Designing a Minibinder for an NTF2-Family Protein

The target is a nuclear transport factor 2 family protein from Aquimarina, and the site poses a mixed chemical problem. Greasy and aromatic side chains lie beside lysines and arginines, with asparagines and threonines between them. A binder has to cover the nonpolar parts, answer the positive charges, and leave few polar groups without a partner. The binder here is a small helical protein of 65 residues. All structures and binding outcomes below are computed; none is measured.

Target sequence: MKRLFFTTFPFCFLLVLSQYKMMNHDKTIINNDTLLYKSTNEIVKTNHSFSEKEMIEKTLNNYIQGSSYNELEKLESAFAADASLYLTVKGTFKRLTPVDYLNYFKNKKKGVYNGRTGNILSIEIYRDIATAKVEIFIPERKTKLMDLFLLKKLKGDWKIITKTATKL
Starting binder sequence: SSRSRRDDDELDAILNDISMFLSAEEYEALQRFIEDIKRGGGEDSAEMRRILRELRREFERNTYM

The starting binder reaches the target with its first helix, its third helix and the tail that follows. Each variant below is compared with the current lead, which at first is this starting design.

What happens when methionine 20 to glycine, in helix 1, is combined with methionine 65 to glutamate, in the tail?

Prediction: the pair is expected to reduce affinity, and the current lead stays. In the lead, Met65 packs against the target's Tyr101 and Tyr104, and its backbone hydrogen-bonds to Tyr101 and Lys163; Met20 makes only slight contact with Tyr104 and Lys108. The variant has no reliable modelled placement. Putting a charge where methionine met aromatic rings may contribute, but the pair cannot be separated.

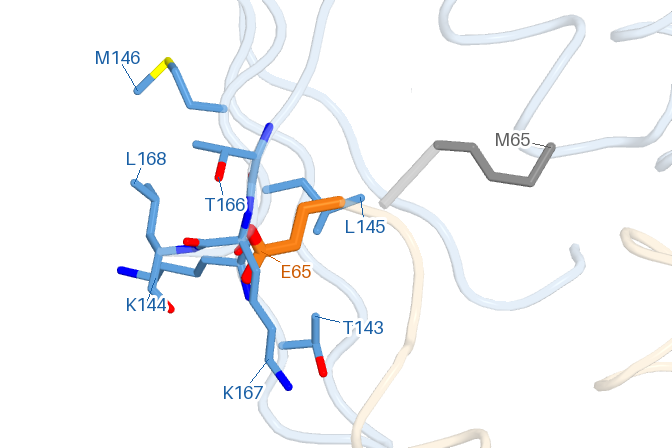
Methionine 65 to glutamate near target residues including Leu145, Thr166 and Lys167, with the variant laid onto the earlier design's pose; the old side chain is gray, the new one orange and the target blue. The close-ups each come from a single predicted structure, whose polar contacts are dashed; the discussion ignores those that don't recur across predictions.

What does methionine 20 to lysine do when made alone?

Prediction: no real change in binding, so the current lead stays. Lys20 packs against the target's Tyr104 more firmly than Met20 does, but it also brings a positive charge close to Lys108. The better packing and the like charges may offset each other.

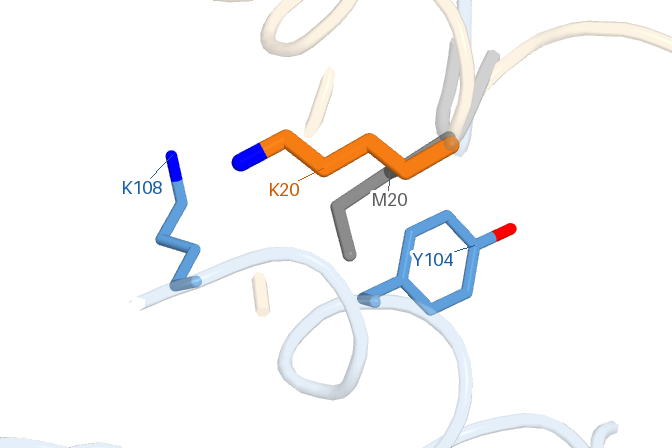
Methionine 20 to lysine near target residues Tyr104 and Lys108, with the old binder laid onto the new pose.

How does helix 1 respond to asparagine 16 to valine plus serine 19 to leucine, two polar residues made nonpolar?

Prediction: binding is about level with the current lead, which is kept. Before the substitutions, the backbone of Asn16 hydrogen-bonds to the target's Lys108, and Ser19 lightly touches the same lysine. The variant's placement is uncertain, so its contacts cannot explain the result.

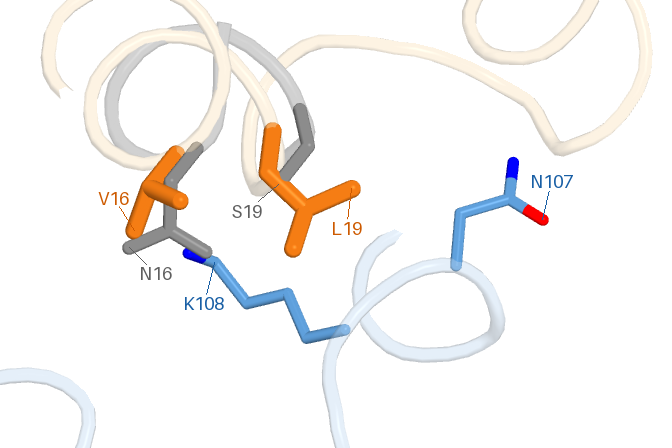
Serine 19 to leucine and asparagine 16 to valine near target residues Asn107 and Lys108, with the variant laid onto the earlier design's pose.

Now take serine 23 to proline, in the loop after helix 1, with glutamate 28 to lysine, in helix 2. What follows?

Prediction: this variant is predicted to boost binding, and both substitutions carry forward in a new lead. Ser23 only grazes the target's Asn107, whereas Pro23 packs against Asn103 and Tyr104. Residue 28 goes from no steady contact to a slight one with Asn107. Nearby, Met20 now packs on Arg116, Phe21 packs on Arg141, and the backbones of Ala24 and Asn103 hydrogen-bond. Proline's nonpolar surface probably suits Tyr104, though the pair shares the credit.

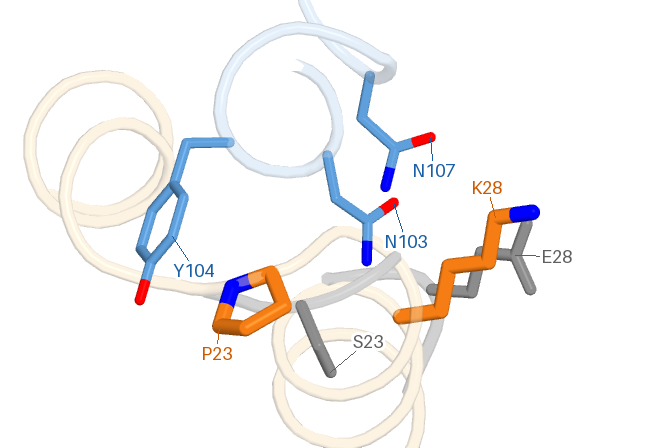
Serine 23 to proline and glutamate 28 to lysine near target residues Asn103, Tyr104 and Asn107.

Can the end of the binder take asparagine 62 to tyrosine together with tyrosine 64 to leucine?

Prediction: a large loss of affinity, and the current lead stays. In the lead, Asn62 pairs backbone to backbone with the target's Lys90 and Gly91 and packs on Lys90. Tyr64 pairs the same way with Thr88 and packs against Thr88, Leu145, Thr166 and Lys167. No dependable placement is modelled for the variant, so neither substitution can be blamed alone.

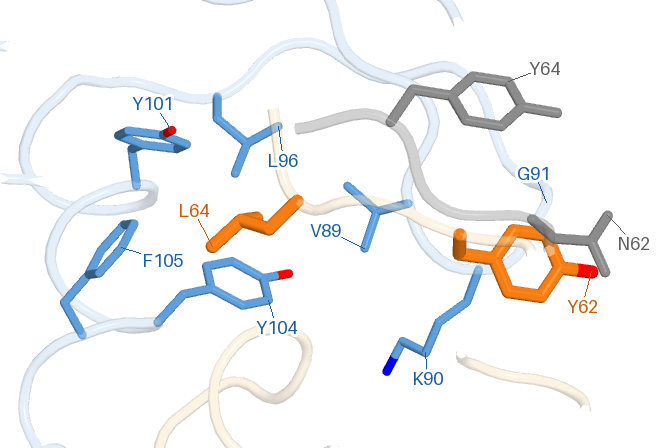
Tyrosine 64 to leucine and asparagine 62 to tyrosine near target residues including Val89, Lys90, Gly91 and Tyr101, with the variant laid onto the earlier design's pose.

What if serine 19 to valine, in helix 1, is joined by lysine 28 to leucine, in helix 2?

Prediction: the pair is expected to reduce affinity strongly, and the current lead is unchanged. Ser19 hydrogen-bonds to the target's Lys108; Val19 can only pack against it. Leu28 packs on Asn107, which Lys28 merely brushed. More packing does not help here, perhaps because nonpolar side chains are poor partners for a lysine and an asparagine.

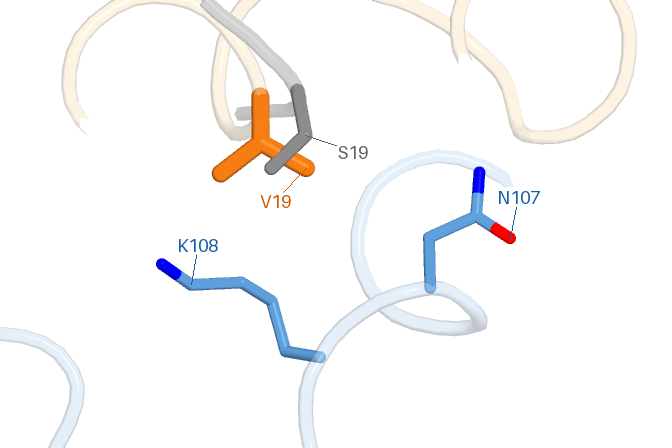
Serine 19 to valine near target residues Asn107 and Lys108.

Is tyrosine 64 to glutamate, in the tail, a fair exchange of an aromatic ring for a charge?

Prediction: binding is predicted to diminish, so Tyr64 stays in the current lead. Glu64 keeps the backbone pairing with the target's Thr88 and adds hydrogen bonds to Thr88, Thr166 and the backbone of Lys167, but it no longer packs on Leu145. Elsewhere, Glu25 loses its hydrogen bond to Asn103, while Asp17, Glu60 and Arg61 gain backbone ones. The new polar contacts probably do not repay the lost aromatic, nonpolar surface.

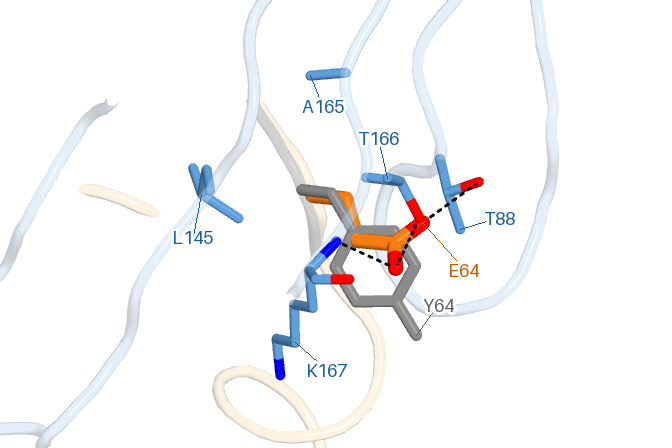
Tyrosine 64 to glutamate near target residues Thr88, Leu145, Ala165, Thr166 and Lys167.

Asparagine 62 to glutamine, in helix 3, keeps the same chemical group on a longer side chain. Does the length matter?

Prediction: a large loss in binding, with the current lead retained. Yet Gln62 keeps the backbone pairing with the target's Lys90 and Gly91 and packs on both. The one listed loss is distant, the hydrogen bond from Glu25 to Asn103. These contacts do not account for so large a drop; the extra length may simply fit poorly.

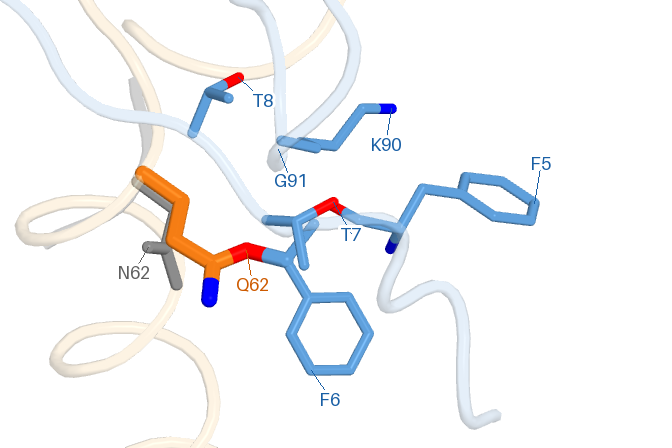
Asparagine 62 to glutamine near target residues including Phe5, Thr7, Lys90 and Gly91.

How does the lead fare with glutamate 25 to aspartate, in helix 2, and tyrosine 64 to phenylalanine, in the tail?

Prediction: affinity is expected to hold steady, and the current lead stays. Phe64 keeps the backbone pairing with the target's Thr88 and the packing against Thr88, Leu145, Thr166 and Lys167. Asp25 loses the hydrogen bond that Glu25 makes to Asn103, and Met20 no longer packs on Arg116. An aromatic ring seems to be what residue 64 mainly supplies, although paired substitutions can hide opposing effects.

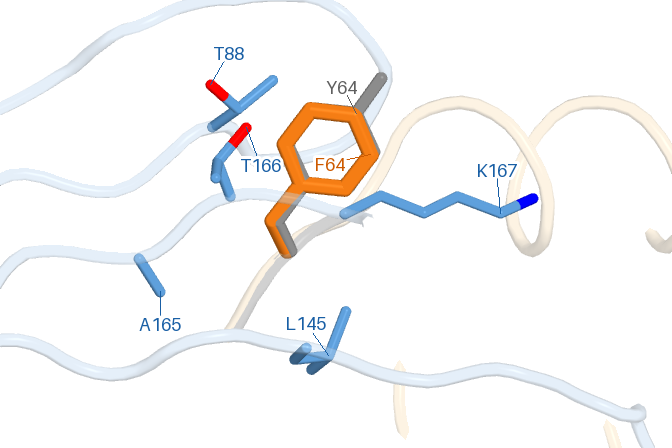
Tyrosine 64 to phenylalanine near target residues Thr88, Leu145, Ala165, Thr166 and Lys167.

Threonine 63 to valine, in the tail, keeps nearly the same size but removes a hydroxyl. Is size enough?

Prediction: the substitution is predicted to diminish binding greatly, so the current lead keeps Thr63. That side chain hydrogen-bonds to the backbone of the target's Lys90 and packs on Val89. Valine cannot make the hydrogen bond, which may be why the variant has no trustworthy placement.

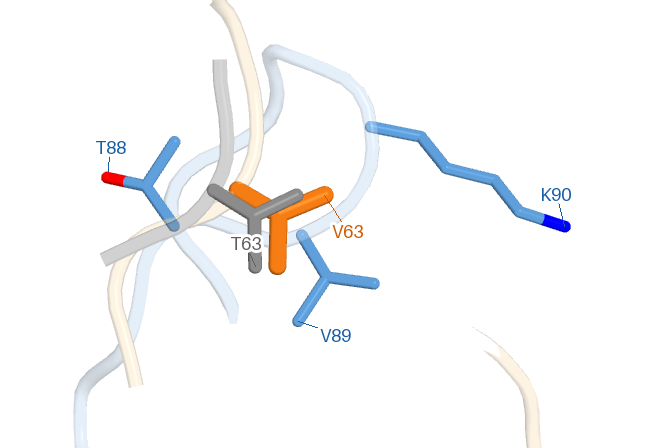
Threonine 63 to valine near target residues Thr88, Val89 and Lys90.

In helix 1, what comes of asparagine 16 to aspartate with methionine 20 to leucine?

Prediction: a gain in affinity, and both substitutions enter the new lead. Asn16 already hydrogen-bonds to the target's Lys108; Asp16 keeps the backbone bond and adds a salt bridge. Residue 20 moves from packing on Arg116 to packing on Phe105, Lys108 and Asn114. Opposite charge at 16 and nonpolar contact with Phe105 both look favorable, but their shares are unknown.

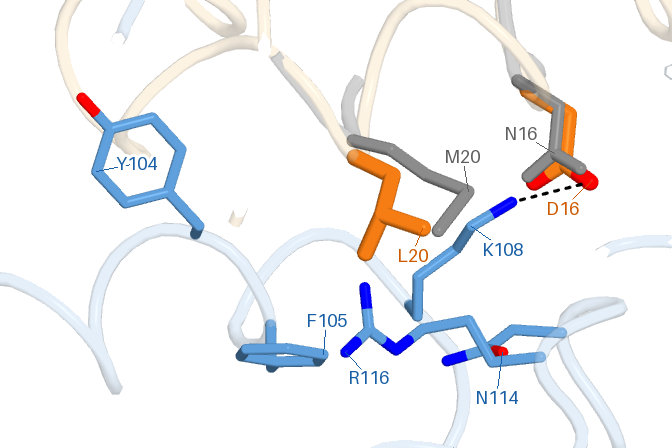
Methionine 20 to leucine and asparagine 16 to aspartate near target residues Tyr104, Phe105, Lys108, Asn114 and Arg116.

Does the tail accept tyrosine 64 to glutamine alongside methionine 65 to tryptophan?

Prediction: the pair is expected to reduce affinity by a wide margin, and the current lead stands. Tyr64 packs along the target's Thr88, Leu145, Ala165, Thr166 and Lys167, while Met65 packs on Leu87, Tyr101 and Tyr104. The variant's pose is unreliable. Glutamine gives up the aromatic ring and tryptophan is much bulkier than methionine; either could contribute.

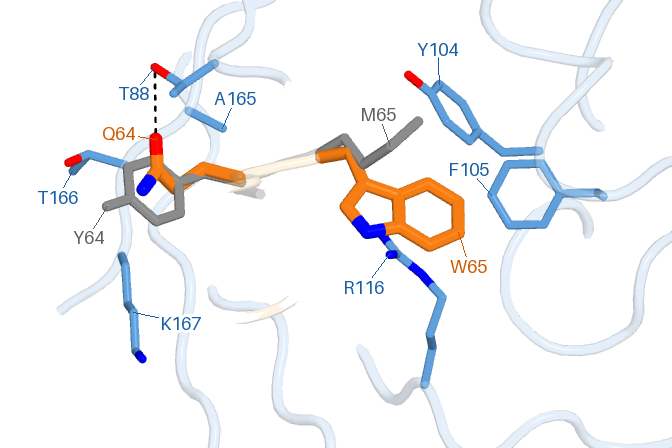
Methionine 65 to tryptophan and tyrosine 64 to glutamine near target residues including Thr88, Tyr104, Phe105 and Thr166.

Isoleucine 14 to leucine, in helix 1, only changes the branching of a nonpolar side chain. Can that register?

Prediction: it is predicted to boost binding, and Leu14 joins the new lead. Neither side chain has a steady target contact, but the pose shifts. Ser19 trades packing on the target's Asn107 for a hydrogen bond to Lys108, Asn62 packs on Gly91, and Met65 packs on Val89. The effect appears indirect, and the contacts do not show how it arises.

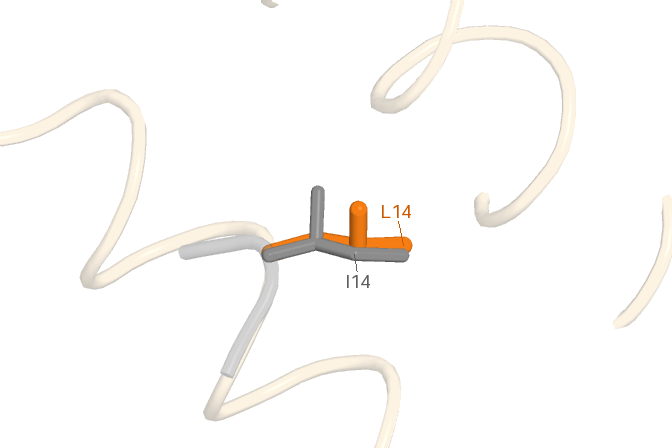
Isoleucine 14 to leucine, with the old binder laid onto the new pose and no target residue close enough to be drawn.

How much rests on the neighbors at 20 and 21, tested by leucine 20 to glycine with phenylalanine 21 to leucine?

Prediction: a severe loss of binding, and the current lead is kept. Leu20 packs on the target's Phe105, Lys108 and Asn114; Phe21 packs on Arg141, and its backbone hydrogen-bonds to Lys90. No placement of the variant can be trusted. Glycine has no side chain to cover Phe105, a likely but unisolated part of the loss.

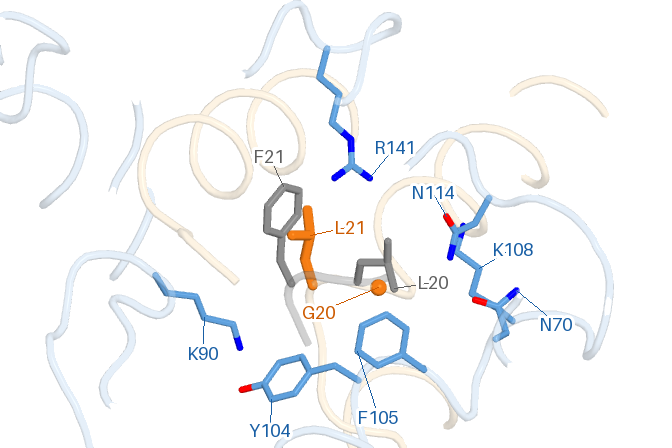
Leucine 20 to glycine and phenylalanine 21 to leucine near target residues including Lys90, Phe105, Lys108 and Arg141.

Helix 3 next receives methionine 48 to glutamate and glutamate 60 to aspartate. What is the result?

Prediction: affinity is expected to fall sharply, leaving the current lead in place. Met48 packs on the target's Phe5, and Glu48 has no steady contact. Asp60 still packs on Arg141 and forms a salt bridge with it, yet the binder adopts a different pose. Losing nonpolar contact at 48 may matter, but the pair leaves this open.

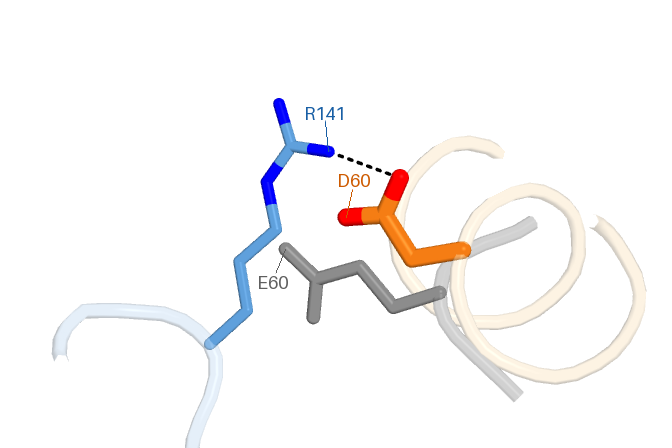
Glutamate 60 to aspartate near target residue Arg141.

Leucine 20 to isoleucine and proline 23 to alanine are both modest changes, in helix 1 and the loop after it. Are they tolerated?

Prediction: the variant is predicted to diminish binding greatly, so the current lead keeps Leu20 and Pro23. Ile20 packs only on the target's Phe105, losing Lys108 and Asn114. Ala23 grazes Asn103 and Asn107 where Pro23 packed on Asn103 and Tyr104. The pose shifts, and Ser19 and Ala24 lose hydrogen bonds to Lys108 and Asn103. Reduced nonpolar contact fits the loss, shared between the two.

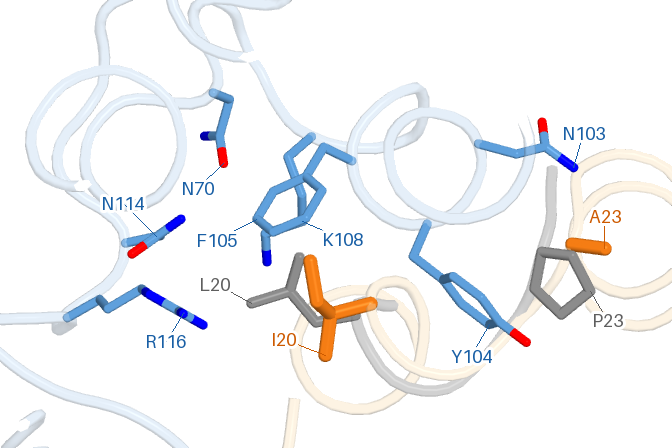
Leucine 20 to isoleucine and proline 23 to alanine near target residues including Asn103, Tyr104, Phe105 and Lys108.

What do phenylalanine 33 to valine, in helix 2, and phenylalanine 59 to tyrosine, in helix 3, do together?

Prediction: a gain in binding, with both substitutions carried into the new lead. Residue 33 has no steady target contact before or after, and residue 59 packs on the target's Lys90 both times. The pose shifts, but the listed contacts do not explain the improvement.

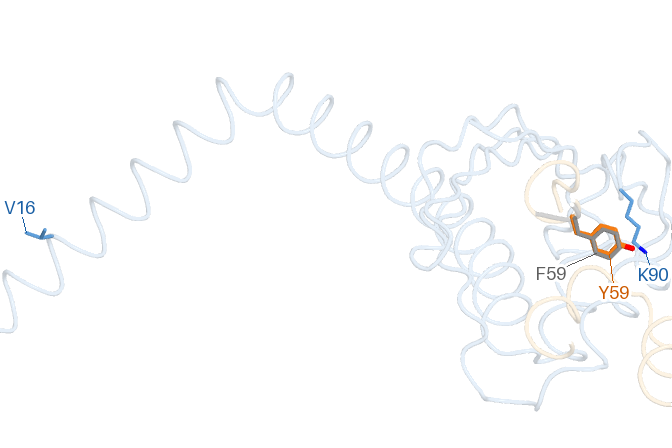
Phenylalanine 59 to tyrosine near target residues Val16 and Lys90.

Finally, what does glutamate 60 to leucine, in helix 3, do by itself?

Prediction: a large loss of affinity, so Glu60 remains. Leu60 still packs on the target's Arg141 and its backbone gains a hydrogen bond to Lys167, but the salt bridge to Arg141 is gone. So is the backbone bond from Phe21 to Lys90. Removing the negative charge opposite an arginine is the likeliest reason.

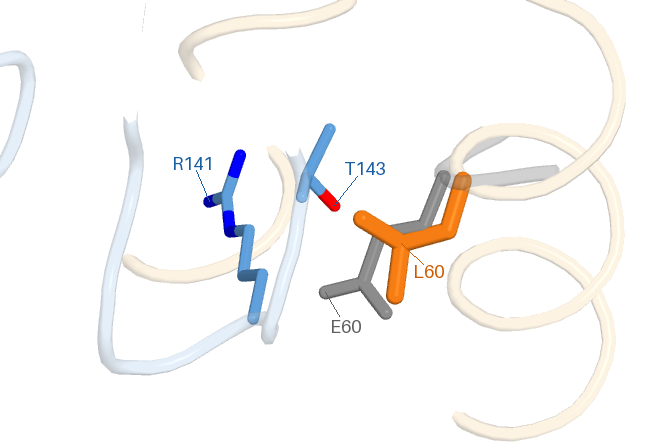
Glutamate 60 to leucine near target residues Arg141 and Thr143.

The overall best is therefore the lead carrying Leu14, Asp16, Leu20, Pro23, Lys28, Val33 and Tyr59. It is predicted to bind far better than the starting design, and its modelled interface is confident.

Final binder sequence: SSRSRRDDDELDALLDDISLFLPAEEYKALQRVIEDIKRGGGEDSAEMRRILRELRREYERNTYM

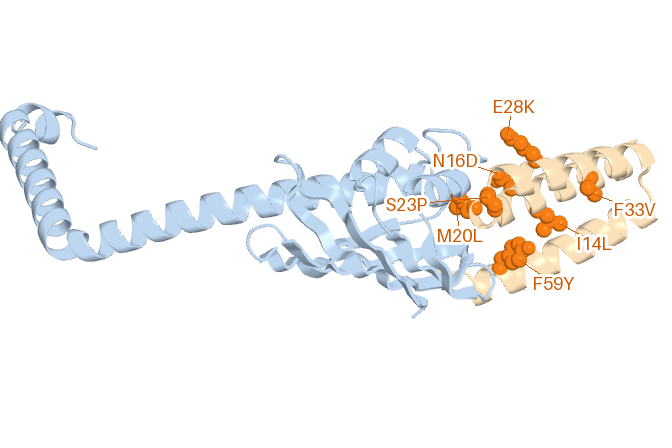
The whole final complex, with the target pale blue, the binder pale orange and the side chains that differ from the start as orange spheres.

What does this target want from a binder? The predictions favor negative charge facing its basic residues: Glu60 against Arg141, and Asp16 against Lys108. Replacing Glu60 with leucine is costly on its own, while the benefit of Asp16 is shared with Leu20. They also favor nonpolar side chains near Phe105 and Tyr104. Leucine at 20 and proline at 23 both arrive in gaining pairs, and weakening them together is costly.

The tail carries much of the interface. Position 62 favors asparagine, since even glutamine is predicted to cost a great deal. Position 63 favors threonine, whose side chain can both pack and hydrogen-bond. Position 64 favors an aromatic ring; phenylalanine appears acceptable, and glutamate does not. Methionine at 65 meets Leu87, Val89, Tyr101 and Tyr104, and both pairs that replace it lose, though neither isolates its role.

What the predictions advise against is adding packing at the expense of polar partners, or polar bonds at the expense of an aromatic surface. They also suggest testing residues away from the interface, such as 14, because a small change there can shift the whole pose.